Mutating a nanobody against a PIN domain nuclease

The target is a PIN domain nuclease from an Acidobacteriaceae toxin-antitoxin system.

Target sequence: MNAEPKRTVNKVVLDASVILALLKEERIDERALDLVQGGYMSAVNVAEVFSKLSDLGPSPSEAMEKISALLELLEEIVPFTNGQARTAGALRESTRHLGLSLGDRACLALAIALQADVYTVDLNWLSLGISGINIKALR

Starting nanobody, numbered sequentially rather than by an antibody scheme: QVQLQESGGGLVQAGGSLRLSCAASGNPVSNLRMGWYRQAPGKEREFVAAIPRSGITFYADSVKGRFTISRDNAKNTVYLQMNSLKPEDTAVYYCASNGKRYWGQGTQVTVSS

Modelled complex:
Amino acid sequence: MNAEPKRTVNKVVLDASVILALLKEERIDERALDLVQGGYMSAVNVAEVFSKLSDLGPSPSEAMEKISALLELLEEIVPFTNGQARTAGALRESTRHLGLSLGDRACLALAIALQADVYTVDLNWLSLGISGINIKALR
Amino acid sequence: QVQLQESGGGLVQAGGSLRLSCAASGNPVSNLRMGWYRQAPGKEREFVAAIPRSGITFYADSVKGRFTISRDNAKNTVYLQMNSLKPEDTAVYYCASNGKRYWGQGTQVTVSS
Repeated sequence: MNAEPKRTVNKVVLDASVILALLKEERIDERALDLVQGGYMSAVNVAEVFSKLSDLGPSPSEAMEKISALLELLEEIVPFTNGQARTAGALRESTRHLGLSLGDRACLALAIALQADVYTVDLNWLSLGISGINIKALR
Repeated sequence: QVQLQESGGGLVQAGGSLRLSCAASGNPVSNLRMGWYRQAPGKEREFVAAIPRSGITFYADSVKGRFTISRDNAKNTVYLQMNSLKPEDTAVYYCASNGKRYWGQGTQVTVSS
């Protein structure tokens, strides 16, 4: 029986766009479902996903079930802490040229706290140079 | 702690079918997020299928419509039914639990043309 492989791999943080793309069955890198499994999301980004229920399929109950099932694959939905809030606030100036929302900055703040790789479908994030994390695109 | 053991691999002709089993111990499979992965020689391990606690299943695009993940809570076992097998499905197949925290040792599937 193998335990989890000995790793040199950073933790994974996903923004809402990855989850939304999977739910809408849009074209996305095949590895997206792999990255969700054992990944982390900010509770702020989870709220963002649920705010899009009416956009996500033929019925709200069907969309809710699929969202909930997909989120079950995560290692953790992480509460938004005071420390993360300060980091998200401080990120505003360095990210304003991309128009990142508070939710986007909450994702980045979580990634900084976890020293994680961040995955998004938004290619614009690749221009961000944020110390301590790697930003990667799934498109 | 969860322990996972795969079985059911082997050699099969293209177009054929095979069912893999993953027996779990240490925790009921109904409480686990279970999945299947595979790794072909010289390639990265890739996602195949997942079944979270809710039972709503997810599949890689390359296997959608051909493979079915399921679980039997009474036997504490997760299955991967693989139909319409292709040579590119040749790989070592791994069962994984709880977001890739626990892994089985793998079972070889070889699909001959």

All structures and binding effects described here are computed predictions, not measurements.

The first mutant, P52A with F58S, scores far below the starting design, which remains the incumbent. In the binder's CDR2, Pro52 rests against target Ala69, Glu72 and Leu73, while Phe58 covers a hydrophobic patch of target Leu33, Ala69, Leu70 and Leu73. The mutant yields no reliable model of the complex, perhaps because smaller side chains leave that patch uncovered.

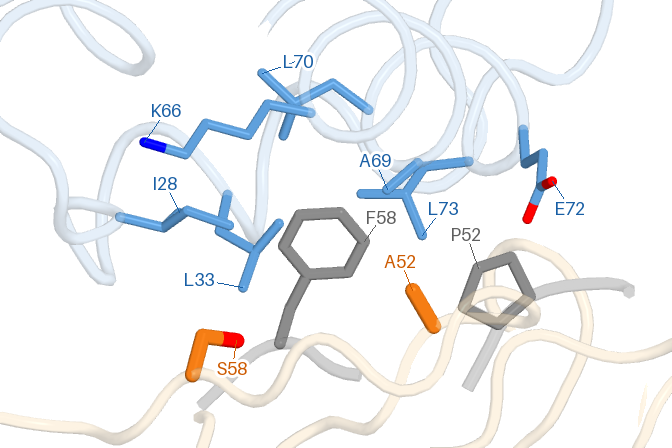
F58S and P52A near target Leu33, Ala69, Leu70 and Leu73, with old side chains in gray, new ones in orange and target residues in blue. Each close-up shows one of several predicted models, with close polar atoms joined by dashes; the text goes by what most predictions agree on, which may be fewer bonds.

Next, I56Y with N98L scores about level with the incumbent and is not kept. Tyr56 retains isoleucine's contacts with target Glu65 and Ala69 and also reaches Lys66. In CDR3, Asn98 only grazes target Glu75, and leucine finds no lasting partner.

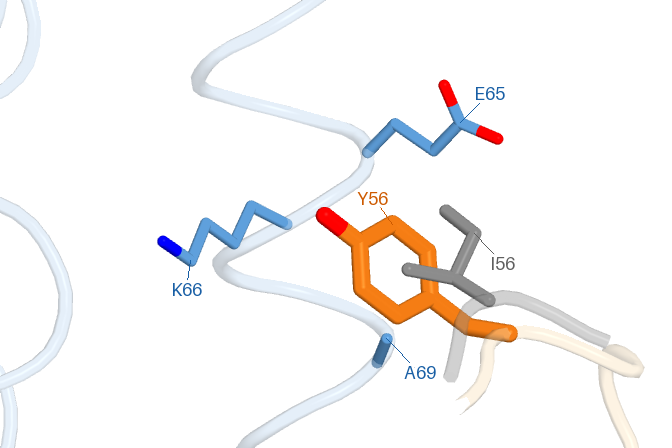
I56Y beside target Glu65, Lys66 and Ala69.

The CDR3 pair N98I and R101Y lands far below the incumbent, with no dependable binding pose. Binder Arg101 forms a salt bridge with target Glu75, which uncharged tyrosine cannot replace. That loss may contribute, though the effect of Ile98 cannot be separated from it.

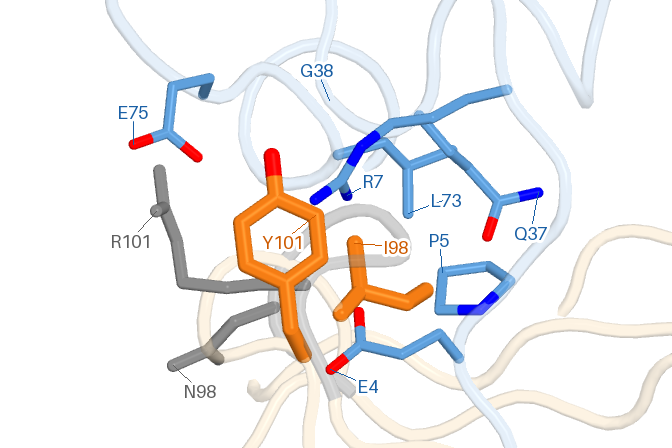
R101Y and N98I near target Arg7, Gln37 and Glu75.

Combining I56Y with R101K scores above the starting design, and this mutant becomes the incumbent. Tyr56 again extends along the target helix to Lys66, while Lys101 preserves the salt bridge to target Glu75. A broader side chain plus a conserved charge plausibly helps, but I56Y brings no net gain alongside N98L, so tyrosine alone cannot take the credit.

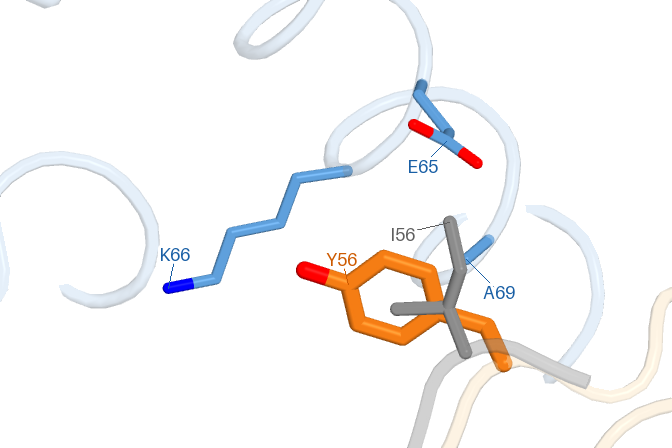
I56Y with target Glu65, Lys66 and Ala69.

With R33S and F58Y, the score falls far below the new incumbent's. Arg33 in CDR1 touches target Leu73, hydrogen-bonds to the Leu74 backbone and pairs with Glu75, whereas serine merely brushes Leu73. Tyr58 gains a hydrogen bond to the backbone of target Leu70 but loses Ala69. Both the missing polar contacts and a hydroxyl in the hydrophobic patch could be costly.

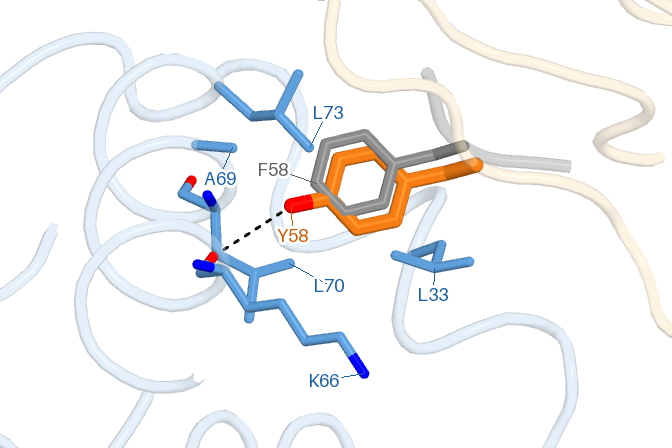
F58Y among target Leu33, Ala69, Leu70 and Leu73.

The mutant carrying F58L and G99P scores far below the incumbent. Leu58 is hydrophobic but, unlike phenylalanine, misses target Leu33. Pro99 meets target Gln37 and Leu73 where glycine made little contact, yet binder Arg33 loses its salt bridge to Glu75 and binder Tyr37 its hydrogen bond to Asp34. The binder may be settling differently across the site.

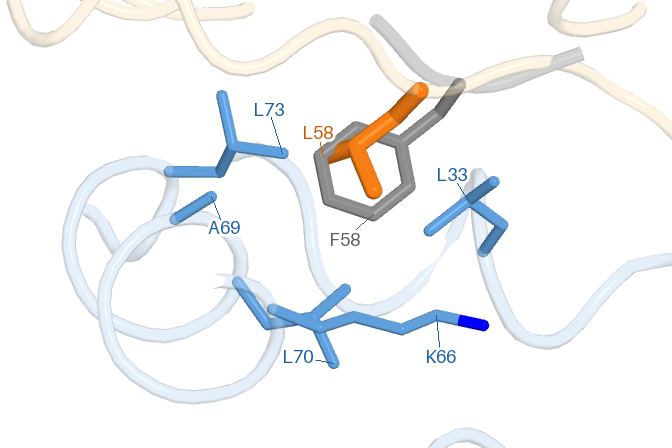
F58L among target Leu33, Ala69, Leu70 and Leu73.

Together, R33I and G99R score above the incumbent, and both are carried forward with I56Y and R101K. Ile33 gives up arginine's contacts and leans on target Glu72 instead. Arg99 lies against target Gly38, Leu73, Leu74 and Glu75, hydrogen-bonding to the backbones of Glu72, Leu73 and Leu74. The target helix ends here, and the free carbonyls at a helix end suit arginine's positive, hydrogen-donating tip. CDR3 appears to take over the job of Arg33, although neither mutation is tested alone.

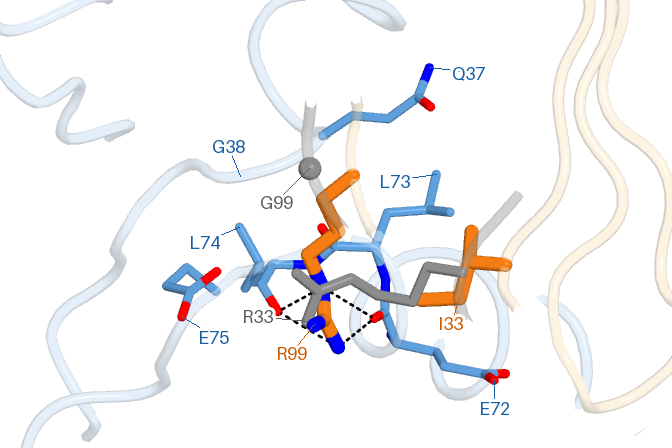
G99R and R33I near target Gly38, Glu72, Leu73, Leu74 and Glu75.

Back in CDR2, P52I with F58N scores far below this incumbent and gives no trustworthy model of the complex. Polar asparagine is probably a poor substitute for a phenyl ring among the target's leucines. Replacing Pro52 may also disturb the loop beside target Glu72 and Leu73.

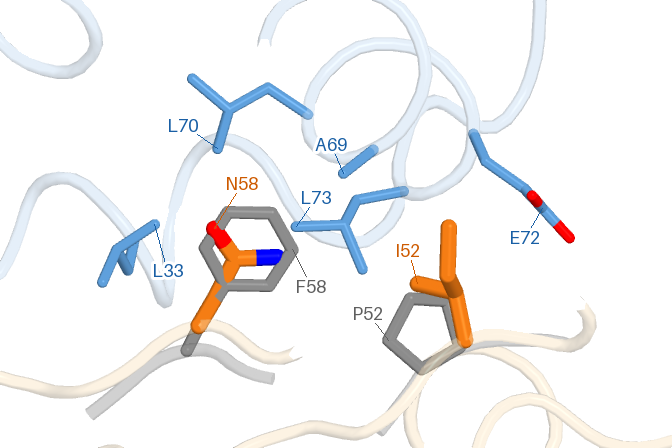
F58N and P52I near target Leu33, Leu70, Glu72 and Leu73.

F58W paired with Y59L comes in below the incumbent. Tryptophan keeps target Leu33 and Leu70 and reaches Lys66, but loses Ala69 and Leu73, suggesting that the larger ring fits the patch less well. Binder residue 59 only skims target Leu33, before and after.

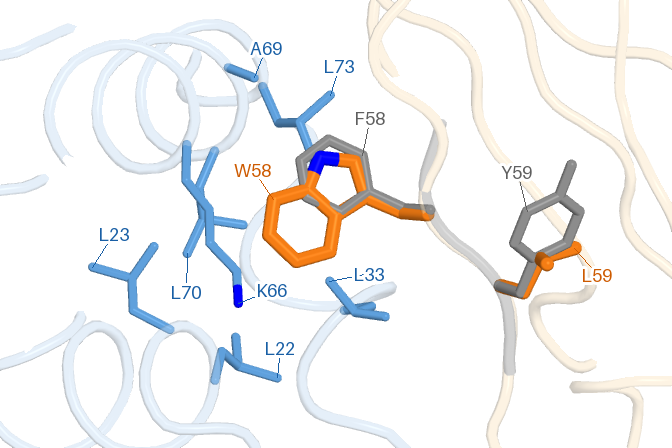
F58W and Y59L near target Leu33, Lys66, Leu70 and Leu73.

Introducing R53P and S54R puts the score below the incumbent's. Pro53 still touches target Glu72 but lacks the backbone hydrogen bond that Arg53 makes to it, as expected of a residue with no amide hydrogen. Arg54 makes its own backbone bond to Glu72 and, unlike serine, presses against target Ser68 and Ala69, while binder Ile33 loses Glu72. The added contact brings no net benefit.

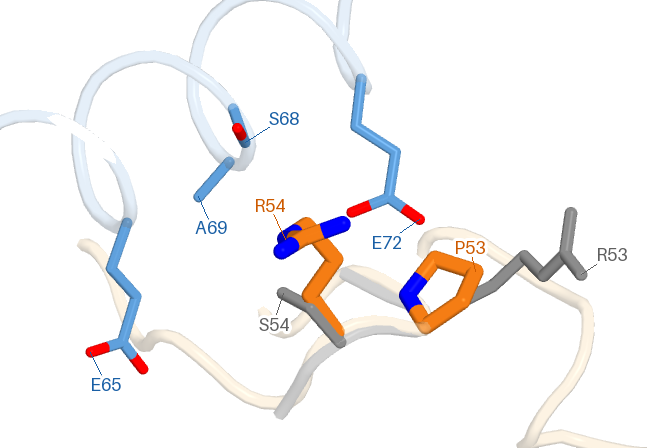
S54R and R53P beside target Ser68, Ala69 and Glu72.

The F58I and K100R mutant scores far below the incumbent. Ile58 touches the same target residues as phenylalanine, so any cost of its different shape is not evident from its partners. Arg100 keeps lysine's salt bridge to target Asp34 but approaches target Arg7, where the positive charges may repel. Binder Tyr37 also loses its hydrogen bond to Asp34, and binder Lys101 its salt bridge to Glu75.

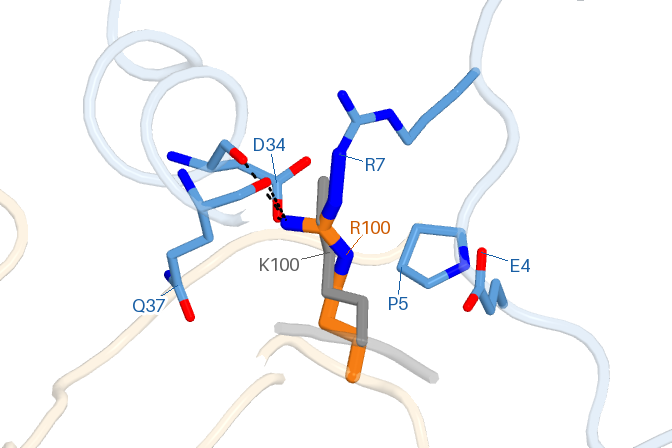
K100R near target Arg7, Asp34 and Gln37.

I33A with S54R scores below the incumbent. Alanine hardly reaches target Glu72, where isoleucine sits snugly, and Arg54 again lies against target Ser68 and Ala69. Binder Phe58 loses contact with target Leu73, and binder Arg99 its hydrogen bond to that residue, so the mutations may loosen neighboring parts of the interface.

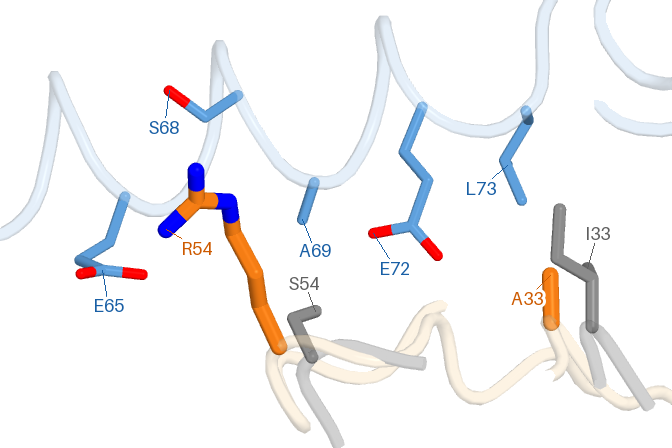
S54R and I33A near target Ser68, Ala69, Glu72 and Leu73.

Swapping in Y56N and K101S gives a score below the incumbent's. Asn56 keeps target Ala69 but loses Glu65 and Lys66, and Ser101 forfeits the salt bridge to Glu75. Less coverage of the helix, the lost charge or both could explain the drop.

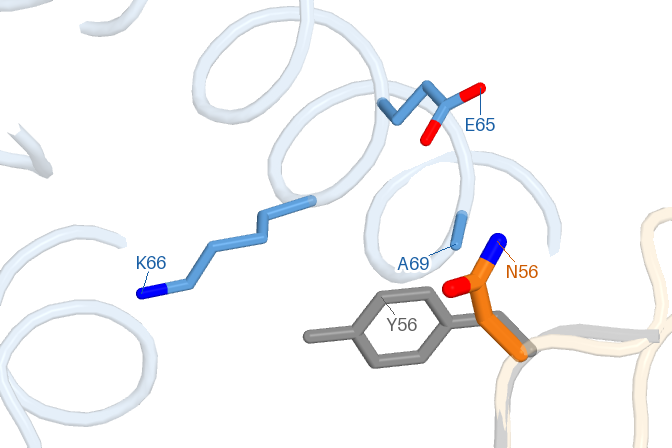
Y56N beside target Glu65, Lys66 and Ala69.

F58Y, now with Y59M, scores below the incumbent. Tyr58 again trades contact with target Ala69 for a hydrogen bond to the Leu70 backbone, while Met59, like the tyrosine it replaces, scarcely meets target Leu33. This hints that the patch prefers a ring without a hydroxyl, though an indirect effect of Met59 is possible.

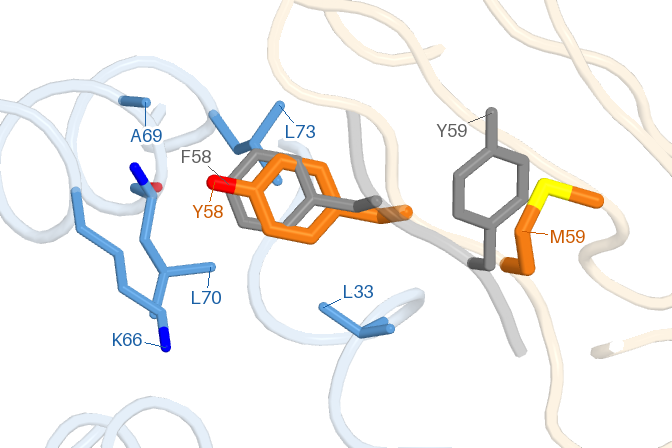
F58Y and Y59M near target Leu33, Ala69, Leu70 and Leu73.

R53K with K100P falls below the incumbent. Lys53 preserves arginine's contacts with target Glu72, which points toward the proline as the likelier cause. Pro100 loses lysine's salt bridge and hydrogen bond to target Asp34 and its contact with Gln37, and the neighboring binder Lys101 no longer pairs with Glu75.

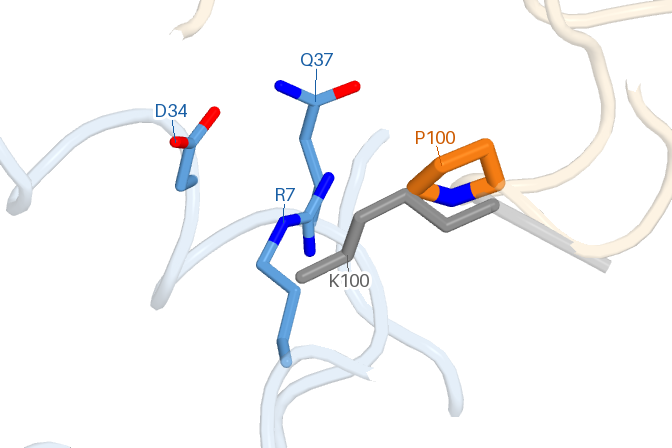
K100P near target Arg7, Asp34 and Gln37.

The best design overall carries R33I, I56Y, G99R and R101K. It scores far above the start, and its interface is predicted with confidence.

Final sequence: QVQLQESGGGLVQAGGSLRLSCAASGNPVSNLIMGWYRQAPGKEREFVAAIPRSGYTFYADSVKGRFTISRDNAKNTVYLQMNSLKPEDTAVYYCASNRKKYWGQGTQVTVSS

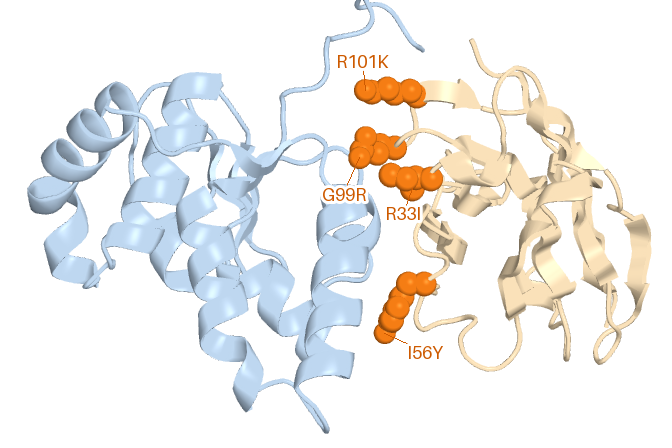
The whole final complex, with the target in pale blue, the binder in pale orange and side chains that differ from the start as orange spheres.

Against this target, the predictions favor a hydrophobic center flanked by well-placed positive charges. At binder position 58 they favor phenylalanine, covering target Leu33, Ala69, Leu70 and Leu73. Every mutant with a smaller, larger or more polar residue there scores lower, though each also carries a second mutation. Around it, the preferred binder lays the broad ring of Tyr56 along target Glu65, Lys66 and Ala69, and sets Ile33, Pro52 and the backbone of Arg53 against Glu72. In the binder's framework, Tyr37 hydrogen-bonds to target Asp34 and Gln37 and Phe47 touches Leu33, but neither is tested by mutation.

In CDR3, the predictions favor Arg99 at the backbone of the target's helix end, Lys100 paired with target Asp34, and Lys101 paired with Glu75. With the same caution about paired mutations, they argue against removing the charge at 100 or 101, shrinking residue 33 or 56, putting arginine at 54, or placing an arginine at 100, close to the target's Arg7.